# Nanobody mutants against a Chloroflexota DUF4258 domain-containing protein

Target sequence: MSANLVITDHARQRMARRNVSKQQLSFILEHGEETHCAGARLVHLRRKDIPEPLRRVDKFARLEGVTVVLSSDSPTVMTVWRNRRHGLRRIRDKPRYSC

Starting nanobody, numbered sequentially like the target: QVQLVESGGGSVQAGGSLRLSCAASGYGTYPLAMGWFRQAPGKEREGVAALKLITEDTYYADSVKGRFTVSLDNAKNTVYLQMNSLKPEDTALYYCAARRSSSLGYLDPEYYEYWGQGTQVTVSA

Co-folded model of the target and the binder:
């Protein structure tokens, strides 16, 4: 089984809809905190996970609160969730991955 | 753990070409970059070429620019090193390596966490 990361067509569509580029995806996977849940691996980017100089750069600061969902069985990006703090429309509920 | 398997090494006359392959396997850790490194007898291991897996950005040592190309085959999840116009100075044990580190320095072996066993490339005059 290959360890190289795969991005599904569904995940690419979700990234486009939520304005998450490949560079931003890579950033989240490099810096985010991974949590294992039944059926999935979640990589979540908190504000403290963003290096201080980059917190002032909109491209990276806007990634606070984004979660990348990986398959537990393979290195496959299944989808991304994007939640905003300032009252913007919330992206789909994630509690089905109870941890 | 990520396991890396290199293939494609061998002997070739100067001016010739070889293509090295590196397949990454394993579970629980997904690399974000892969690189090719080489070590000749009596010398330190040096970076040759590297590729970021998500963006496919590439990096090359000055000594190989224009001659070597690193690439990713998404369908096979394999990284290649195409080596053209080979010189005797390219003779070395070539290693595939993988990393998740966020540091710059994609040709710096200190930032690579997983290593293959190496494949020998010998270029005769």
């Amino acid at each position: 089984m290959s360890a190289n990361l795969v991005i599904t067509d569904h995940a690419r569509q979700r990234m486009a809809r939520r304005n998450v580029s490949k560079q931003q995806l890579s950033f989240i996977l490099e810096h985010g905190e991974e949590t294992h849940c039944a059926g999935a691996r979640l990589v979540h980017l908190r504000r403290k996970d963003i290096p201080e100089p980059l917190r002032r750069v909109d491209k990276f600061a806007r990634l606070e609160g984004v979660t990348v969902v990986l398959s537990s069985d393979s290195p496959t990006v299944m989808t991304v969730w994007r939640n905003r703090r300032h009252g913007l429309r919330r992206i789909r509920d994630k509690p089905r991955y109870s941890c | 753990q990520v396991q890396l398997v290199e293939s494609g090494g061998g002997s070739v006359q100067a001016g010739g070409s070889l293509r090295l392959s590196c397949a990454a396997s394993g579970y629980g850790t997904y690399p974000l970059a892969m690189g090719w490194f080489r070590q000749a007898p009596g010398k330190e291991r040096e970076g040759v070429a590297a590729l970021k897996l998500i963006t496919e950005d590439t990096y090359y040592a000055d000594s190989v620019k224009g001659r070597f190309t690193v690439s990713l085959d998404n369908a096979k999840n394999t990284v290649y090193l195409q080596m053209n116009s080979l010189k005797p100075e390219d003779t070395a044990l070539y290693y595939c390596a993988a990393r998740r580190s966020s540091s710059l320095g994609y040709l710096d072996p200190e930032y690579y966490e997983y290593w293959g066993q190496g494949t020998q490339v010998t270029v005769s005059a």

All structures and binding effects described here come from computation, and none has been measured.

## CDR1 and CDR2

The first mutant, Y30F in CDR1, is predicted to weaken binding. In the baseline, which is the starting nanobody, Y30 rests against target L5, L29, R41 and L70. Phenylalanine keeps the ring and drops only the hydroxyl, yet the mutant cannot be placed reliably on the target. The hydroxyl therefore seems to matter, although these contacts do not show why.

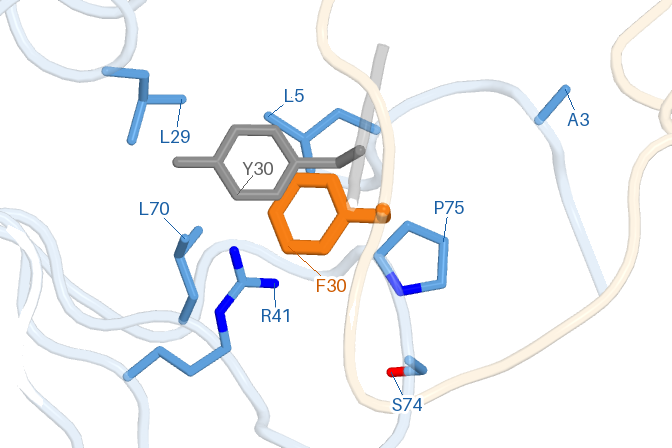
Y30F beside target L5, L29, R41 and L70, with the old side chain gray, the new one orange and target residues blue. Each close-up shows one of several predicted models, with close polar atoms joined by dashes; the discussion ignores those that don't recur across predictions.

With Y27S and Y30E in CDR1, I54F in CDR2 and S101D in CDR3, predicted binding is greatly reduced. Y27 lay against target D73, I54 against target L5, K22, L25 and S26, and S101 grazed target E30. No dependable complex emerges. A carboxylate among the leucines around Y30 could be costly, but the mutations cannot be separated.

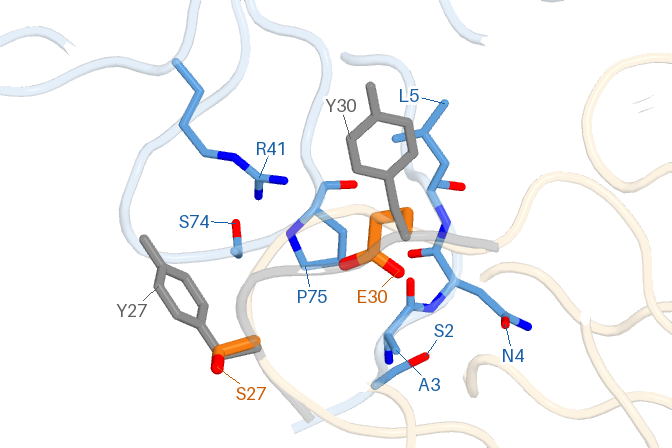
Y30E and Y27S, overlaid on the baseline complex, near target A3, L5, R41 and P75.

Y27Q, L53V, I54T and Y106F together are predicted to be very harmful. L53 in CDR2 only brushed target N4, and Y106 in CDR3 only brushed target E30. Threonine keeps the branching of I54 but is smaller and more polar, which may suit the target's leucines poorly. With the binding mode uncertain, this remains a guess.

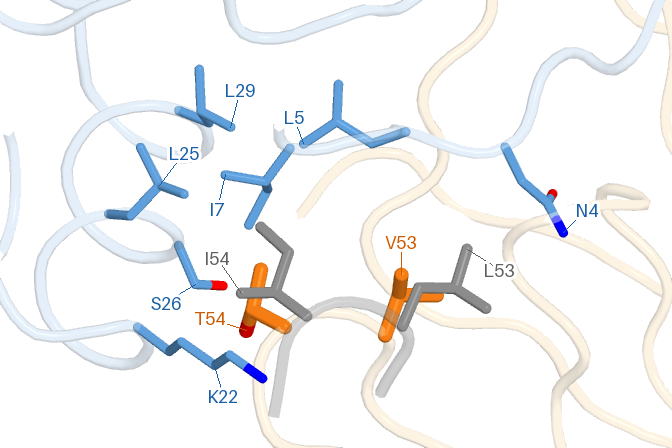
I54T and L53V, overlaid on the baseline complex, near target N4, L5, K22 and L25.

For Y30I alone, predicted binding is reduced. Isoleucine is hydrophobic but lacks tyrosine's reach and hydroxyl, and the mutant has no well-defined placement. Taken with Y30F, this suggests that hydrophobicity alone does not satisfy the patch around target L5, L29 and L70.

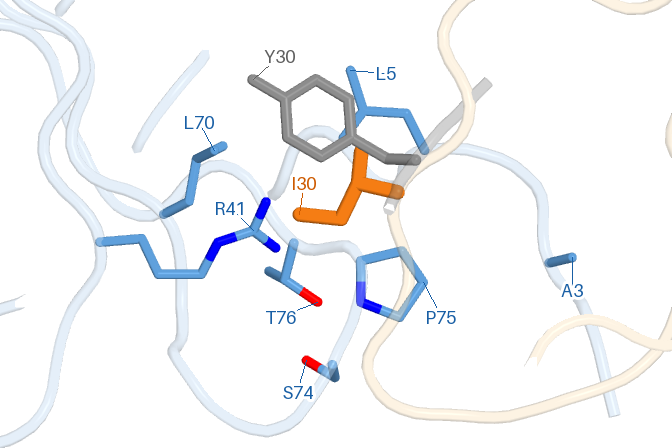
Y30I near target L5, R41, L70 and P75.

Combining Y27R, G28S, L53V and I54W is predicted to weaken binding severely. The backbone of G28 in CDR1 hydrogen-bonded to target R41, and serine might restrict the shape this requires. Tryptophan may also be too bulky for the space I54 filled. The modelled complex is too uncertain to test either idea.

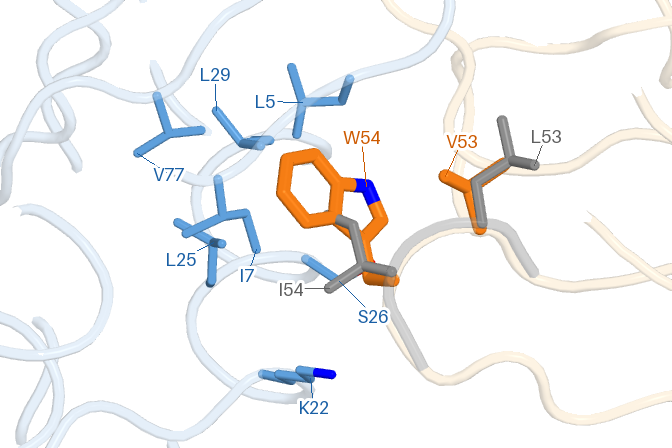
I54W and L53V, overlaid on the baseline complex, near target L5, K22, L25 and L29.

Predicted binding is sharply reduced by Y27D, Y30V, L32R and I54R. L32 in CDR1 lay against target L29 and E30, so this mutant shrinks Y30 and replaces the nonpolar L32 and I54 with long cations. Losing so much hydrophobic contact plausibly explains why no convincing arrangement is found.

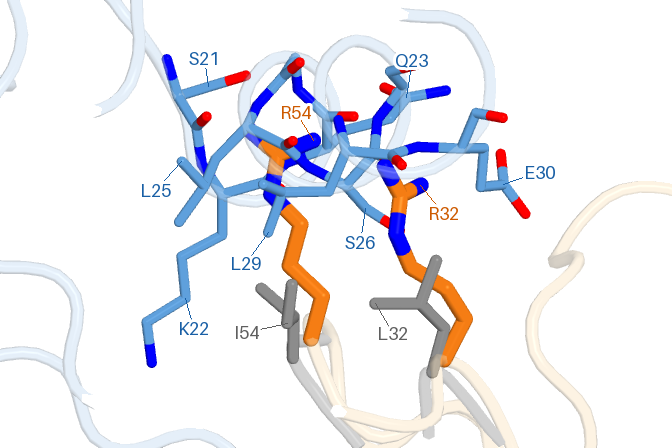
I54R and L32R, overlaid on the baseline complex, near target K22, S26, L29 and E30.

I54H on its own is predicted to be very harmful. Isoleucine fitted between target L5 and the helix bearing K22, L25 and S26, whereas the histidine mutant has no trustworthy fit. Here the loss belongs to one position, and a flat, polar ring is probably a poor substitute for a branched aliphatic chain.

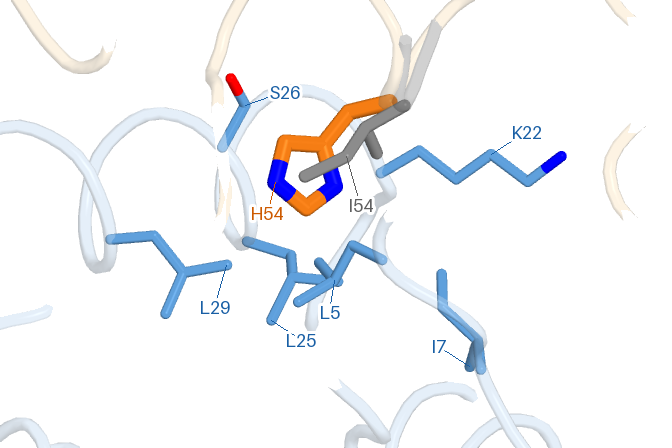
I54H, overlaid on the baseline complex, among target L5, K22, L25 and S26.

The mutant carrying M34F, I54L, S101A and S102D is predicted to weaken binding greatly. M34 in CDR1 was marginally in contact with target N4, and S102 in CDR3 sat against target E30 and H31. Leucine preserves the size and hydrophobicity of I54, so shape may matter too, but the unresolved complex leaves any of these mutations suspect.

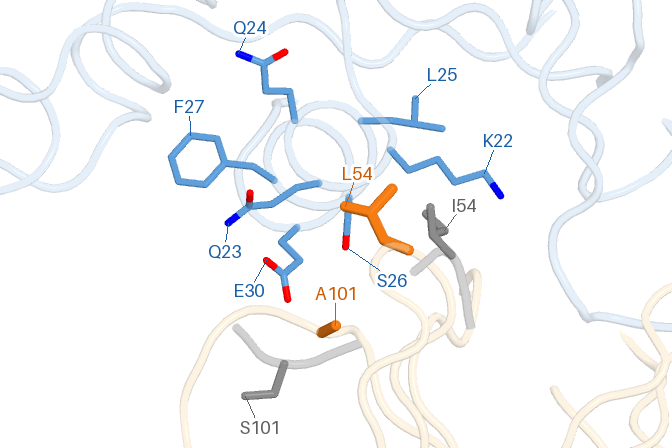
I54L and S101A, overlaid on the baseline complex, near target K22, L25, S26 and E30.

With Y27F, G28L, I54D and Y106F, predicted binding is again much reduced. Aspartate could in principle pair with target K22, but it would bring charge to target L5 and L25. Leucine also replaces the flexible glycine that bonded to target R41. No reliable structure shows which matters more.

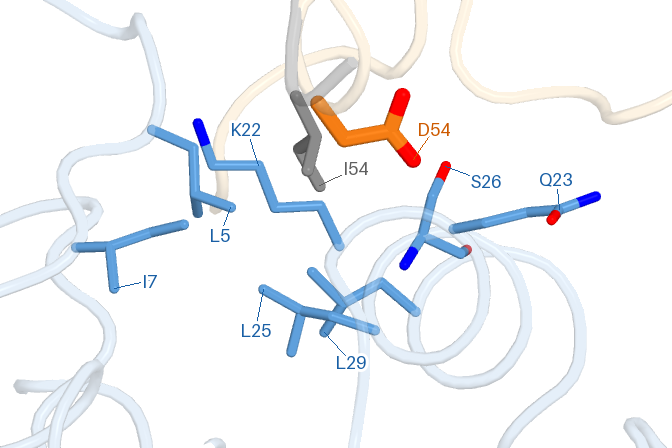
I54D, overlaid on the baseline complex, near target L5, K22, L25 and S26.

## CDR3 and the target helix

S102D alone is predicted to strengthen binding. Where serine leaned on target E30 and H31, aspartate forms a hydrogen bond to target S26. That bond apparently outweighs having a negative charge close to E30. The earlier mutant containing S102D therefore probably suffered from its other mutations. S102D enters the baseline.

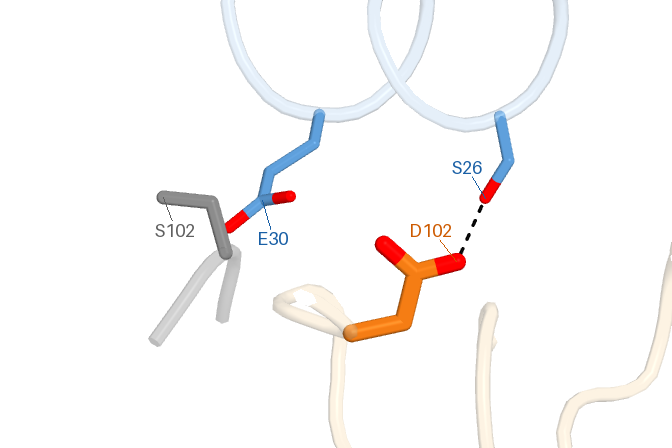
S102D near target S26 and E30, with the earlier binder overlaid on the new complex.

Adding T29V and P31L in CDR1 with S101G and Y106L in CDR3 is predicted to be helpful. The mutated residues change their contacts little: L31 rests on target A3 as proline did, V29 skims target A3, R41 and P75, G101 still grazes target E30, and L106 has no lasting contact.

Elsewhere, Y30 gains a hydrogen bond to the backbone of target L29, and the S103 backbone gains one to target E30. Framework V2 and A24 lose their hold on target A3, and Y30 leaves target P75. The loops may be settling differently, though no single mutation can be credited. All four are carried forward.

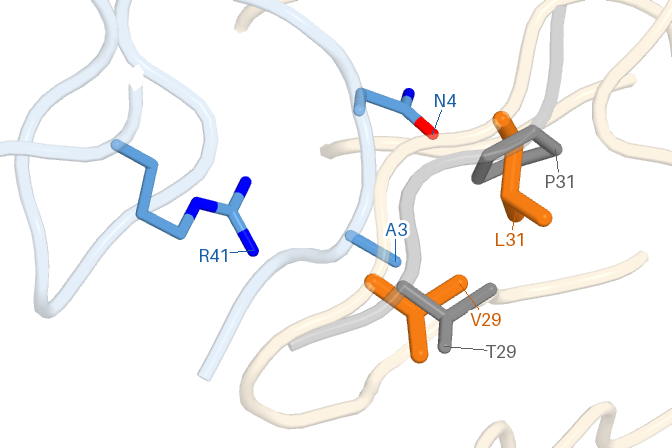
P31L and T29V near target A3, N4 and R41.

L31M, L32E, I54W and G101M are predicted to be very harmful together. Glutamate at 32 would replace a nonpolar contact with target L29 and face the like charge of target E30, while tryptophan again displaces I54. Either could explain why the nanobody has no clear position on the target.

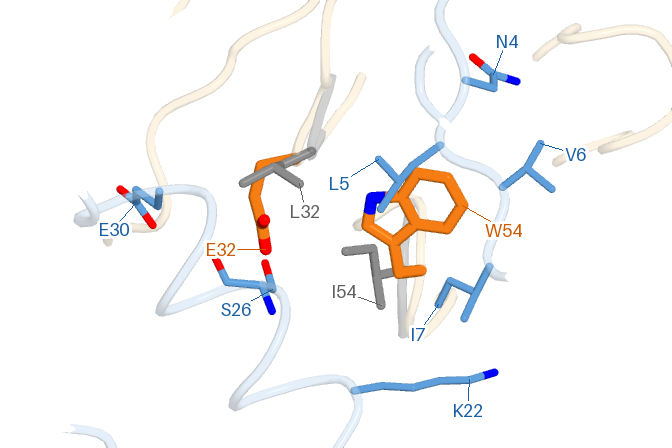
I54W and L32E, overlaid on the baseline complex, near target L5, K22, S26 and E30.

For L31P, R100T, G101P and D102E, predicted binding is heavily reduced. R100 in CDR3 lightly touched target E30 and E34, while D102 bonded to target S26 and, through its backbone, to E30. Proline at 101 could distort this stretch, and the longer glutamate could overshoot S26, but the placement is too doubtful to tell.

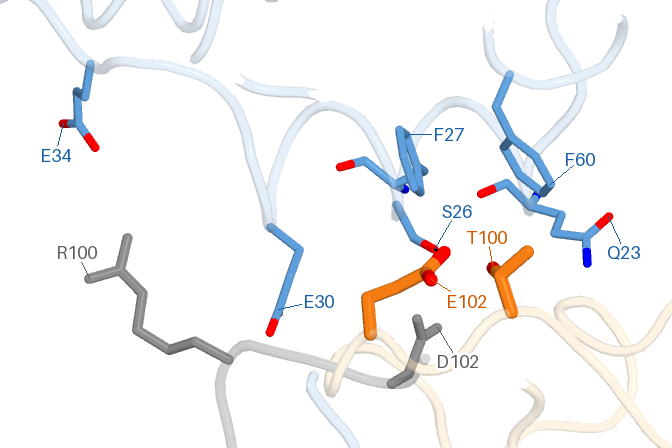
D102E and R100T near target S26, E30 and E34.

Y30S, L32Y, I54L and R100I are predicted to weaken binding drastically. Serine retains a hydroxyl but lacks the ring that covered target L5, L29 and L70, and it probably cannot reach the L29 backbone. With L32 and I54 also altered, the central hydrophobic contacts are all disturbed, and no credible complex results.

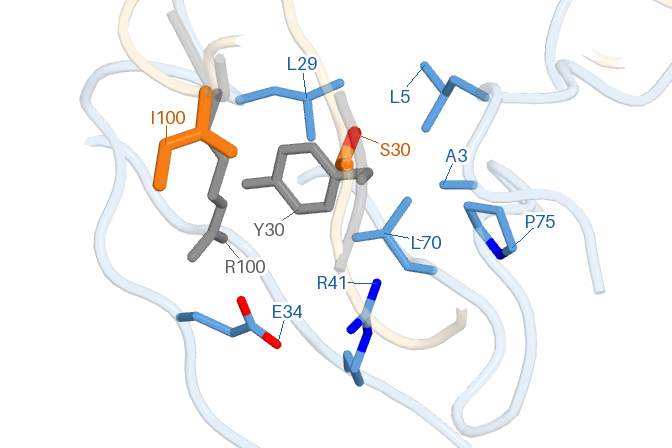
Y30S and R100I, overlaid on the baseline complex, near target L5, L29, E34 and R41.

## The CDR2 and CDR3 periphery

With T58A in CDR2 and L104I, Y111K and E113K in CDR3, predicted binding is improved. None of these positions contacts the target consistently, before or after. The only new feature puts R100 near the like charge of target R41, so the contacts do not explain the gain. Loop shape or the added positive charge might contribute. All four mutations join the baseline.

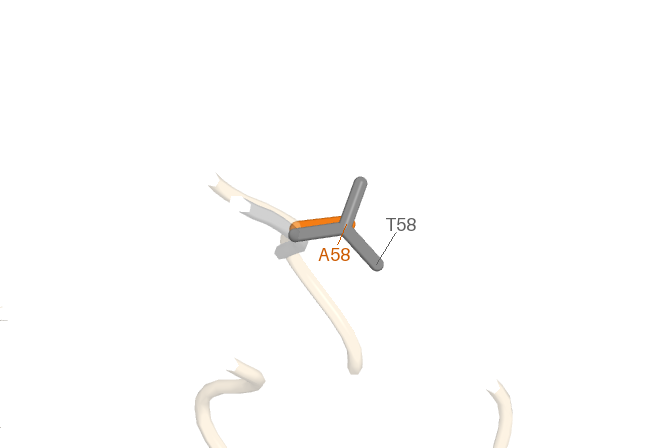
T58A, with no target residue close enough to be drawn.

Restoring serine with G101S leaves predicted binding essentially unchanged. Glycine only grazed target E30, whereas serine presses against it and forms a hydrogen bond. Framework A24 and N77 also gain backbone hydrogen bonds with target A3 and N4. Meanwhile Y27 leaves target M1, and R100 loses both a salt bridge with target E34 and its proximity to R41. Gains and losses seem to cancel, and the baseline keeps G101.

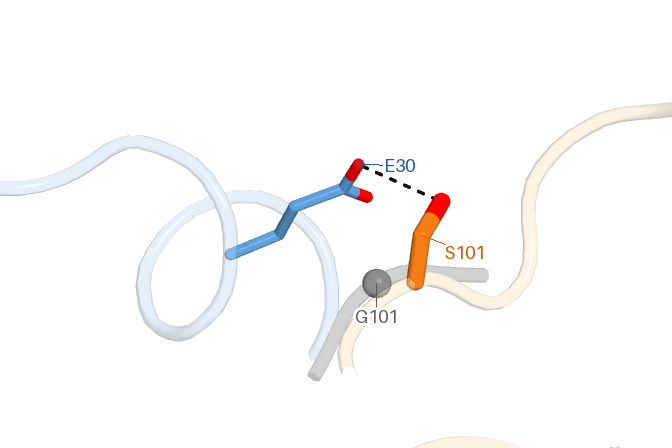
G101S beside target E30.

## CDR1 and CDR3 across the target's N-terminus and helix

Y27K, L31H, L32Q and R100K are predicted to be very harmful in combination. K27 still rests on target M1, and H31 keeps leucine's packing and backbone hydrogen bond with target A3 while adding a bond to N4. Q32 trades packing on target L29 and E30 for hydrogen bonds to S26. K100 loses the salt bridge with target E34 and merely brushes L29.

In addition, G26 and Y30 lose their bonds to the backbones of target M1 and L29, and I54 comes off target L25. The new polar contacts seem unable to repay these losses.

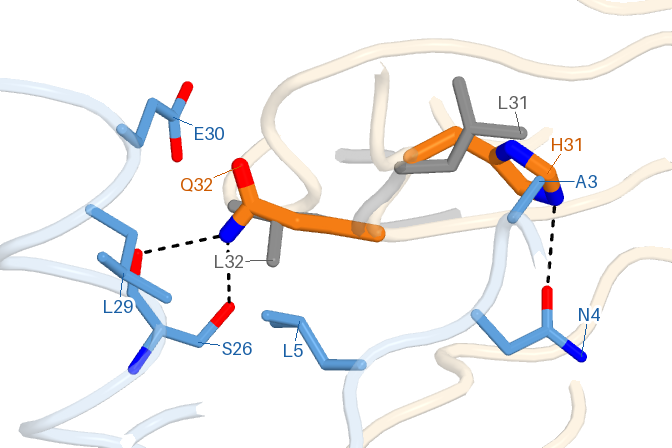
L32Q and L31H near target A3, N4, S26, L29 and E30.

Predicted binding is greatly reduced with L31F, L32V, D102I and S103G. Isoleucine cannot reproduce the side-chain hydrogen bond from D102 to target S26, and glycine lacks the hydroxyl that S103 offered target E30. Valine also shortens the reach toward target L29. These are likely costs only, since the mutant's position is unresolved.

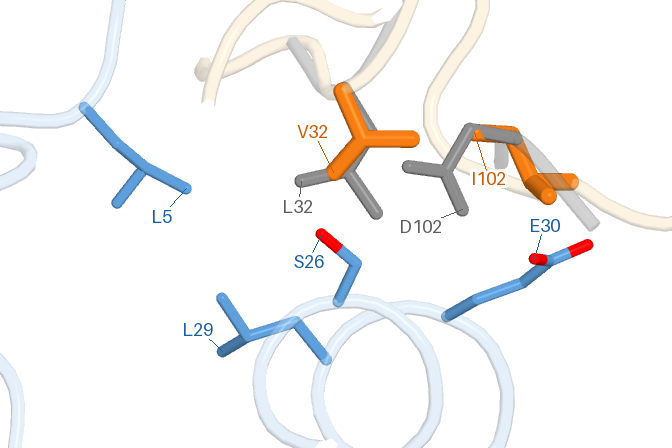
D102I and L32V, overlaid on the baseline complex, near target S26, L29 and E30.

## The whole interface

The best design carries T29V, P31L, T58A, S101G, S102D, L104I, Y106L, Y111K and E113K. Its predicted binding is greatly improved over the start, and its modelled interface is moderately confident.

Final sequence: QVQLVESGGGSVQAGGSLRLSCAASGYGVYLLAMGWFRQAPGKEREGVAALKLITEDAYYADSVKGRFTVSLDNAKNTVYLQMNSLKPEDTALYYCAARRGDSIGLLDPEKYKYWGQGTQVTVSA

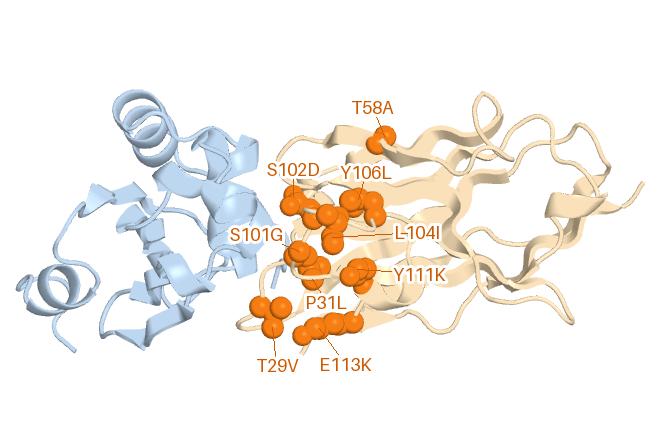
The final complex, with the target pale blue, the binder pale orange and side chains that differ from the start as orange spheres.

The predictions favor a hydrophobic center built from binder Y30, L32 and I54. Position 30 appears to need both a ring to cover target L5, L29 and L70 and a hydroxyl within reach of the L29 backbone. Position 54 favors isoleucine against target L5, K22, L25 and S26. Every mutant replacing it fares much worse, although only histidine is tested alone. Leucine at 32 is supported only by combined mutants.

Around this center, the predictions favor short polar side chains facing the target helix, with D102 bonding to S26 and S103 to E30, while R100 pairs with target E34. Position 101 accepts glycine or serine. Binder G26, L31 and framework N77 hold the target's N-terminal residues, and the G28 backbone meets target R41.

The changes predicted to be worth avoiding are shrinking Y30, putting charge, polarity or extra bulk at 32 or 54, and giving up central packing for additional hydrogen bonds.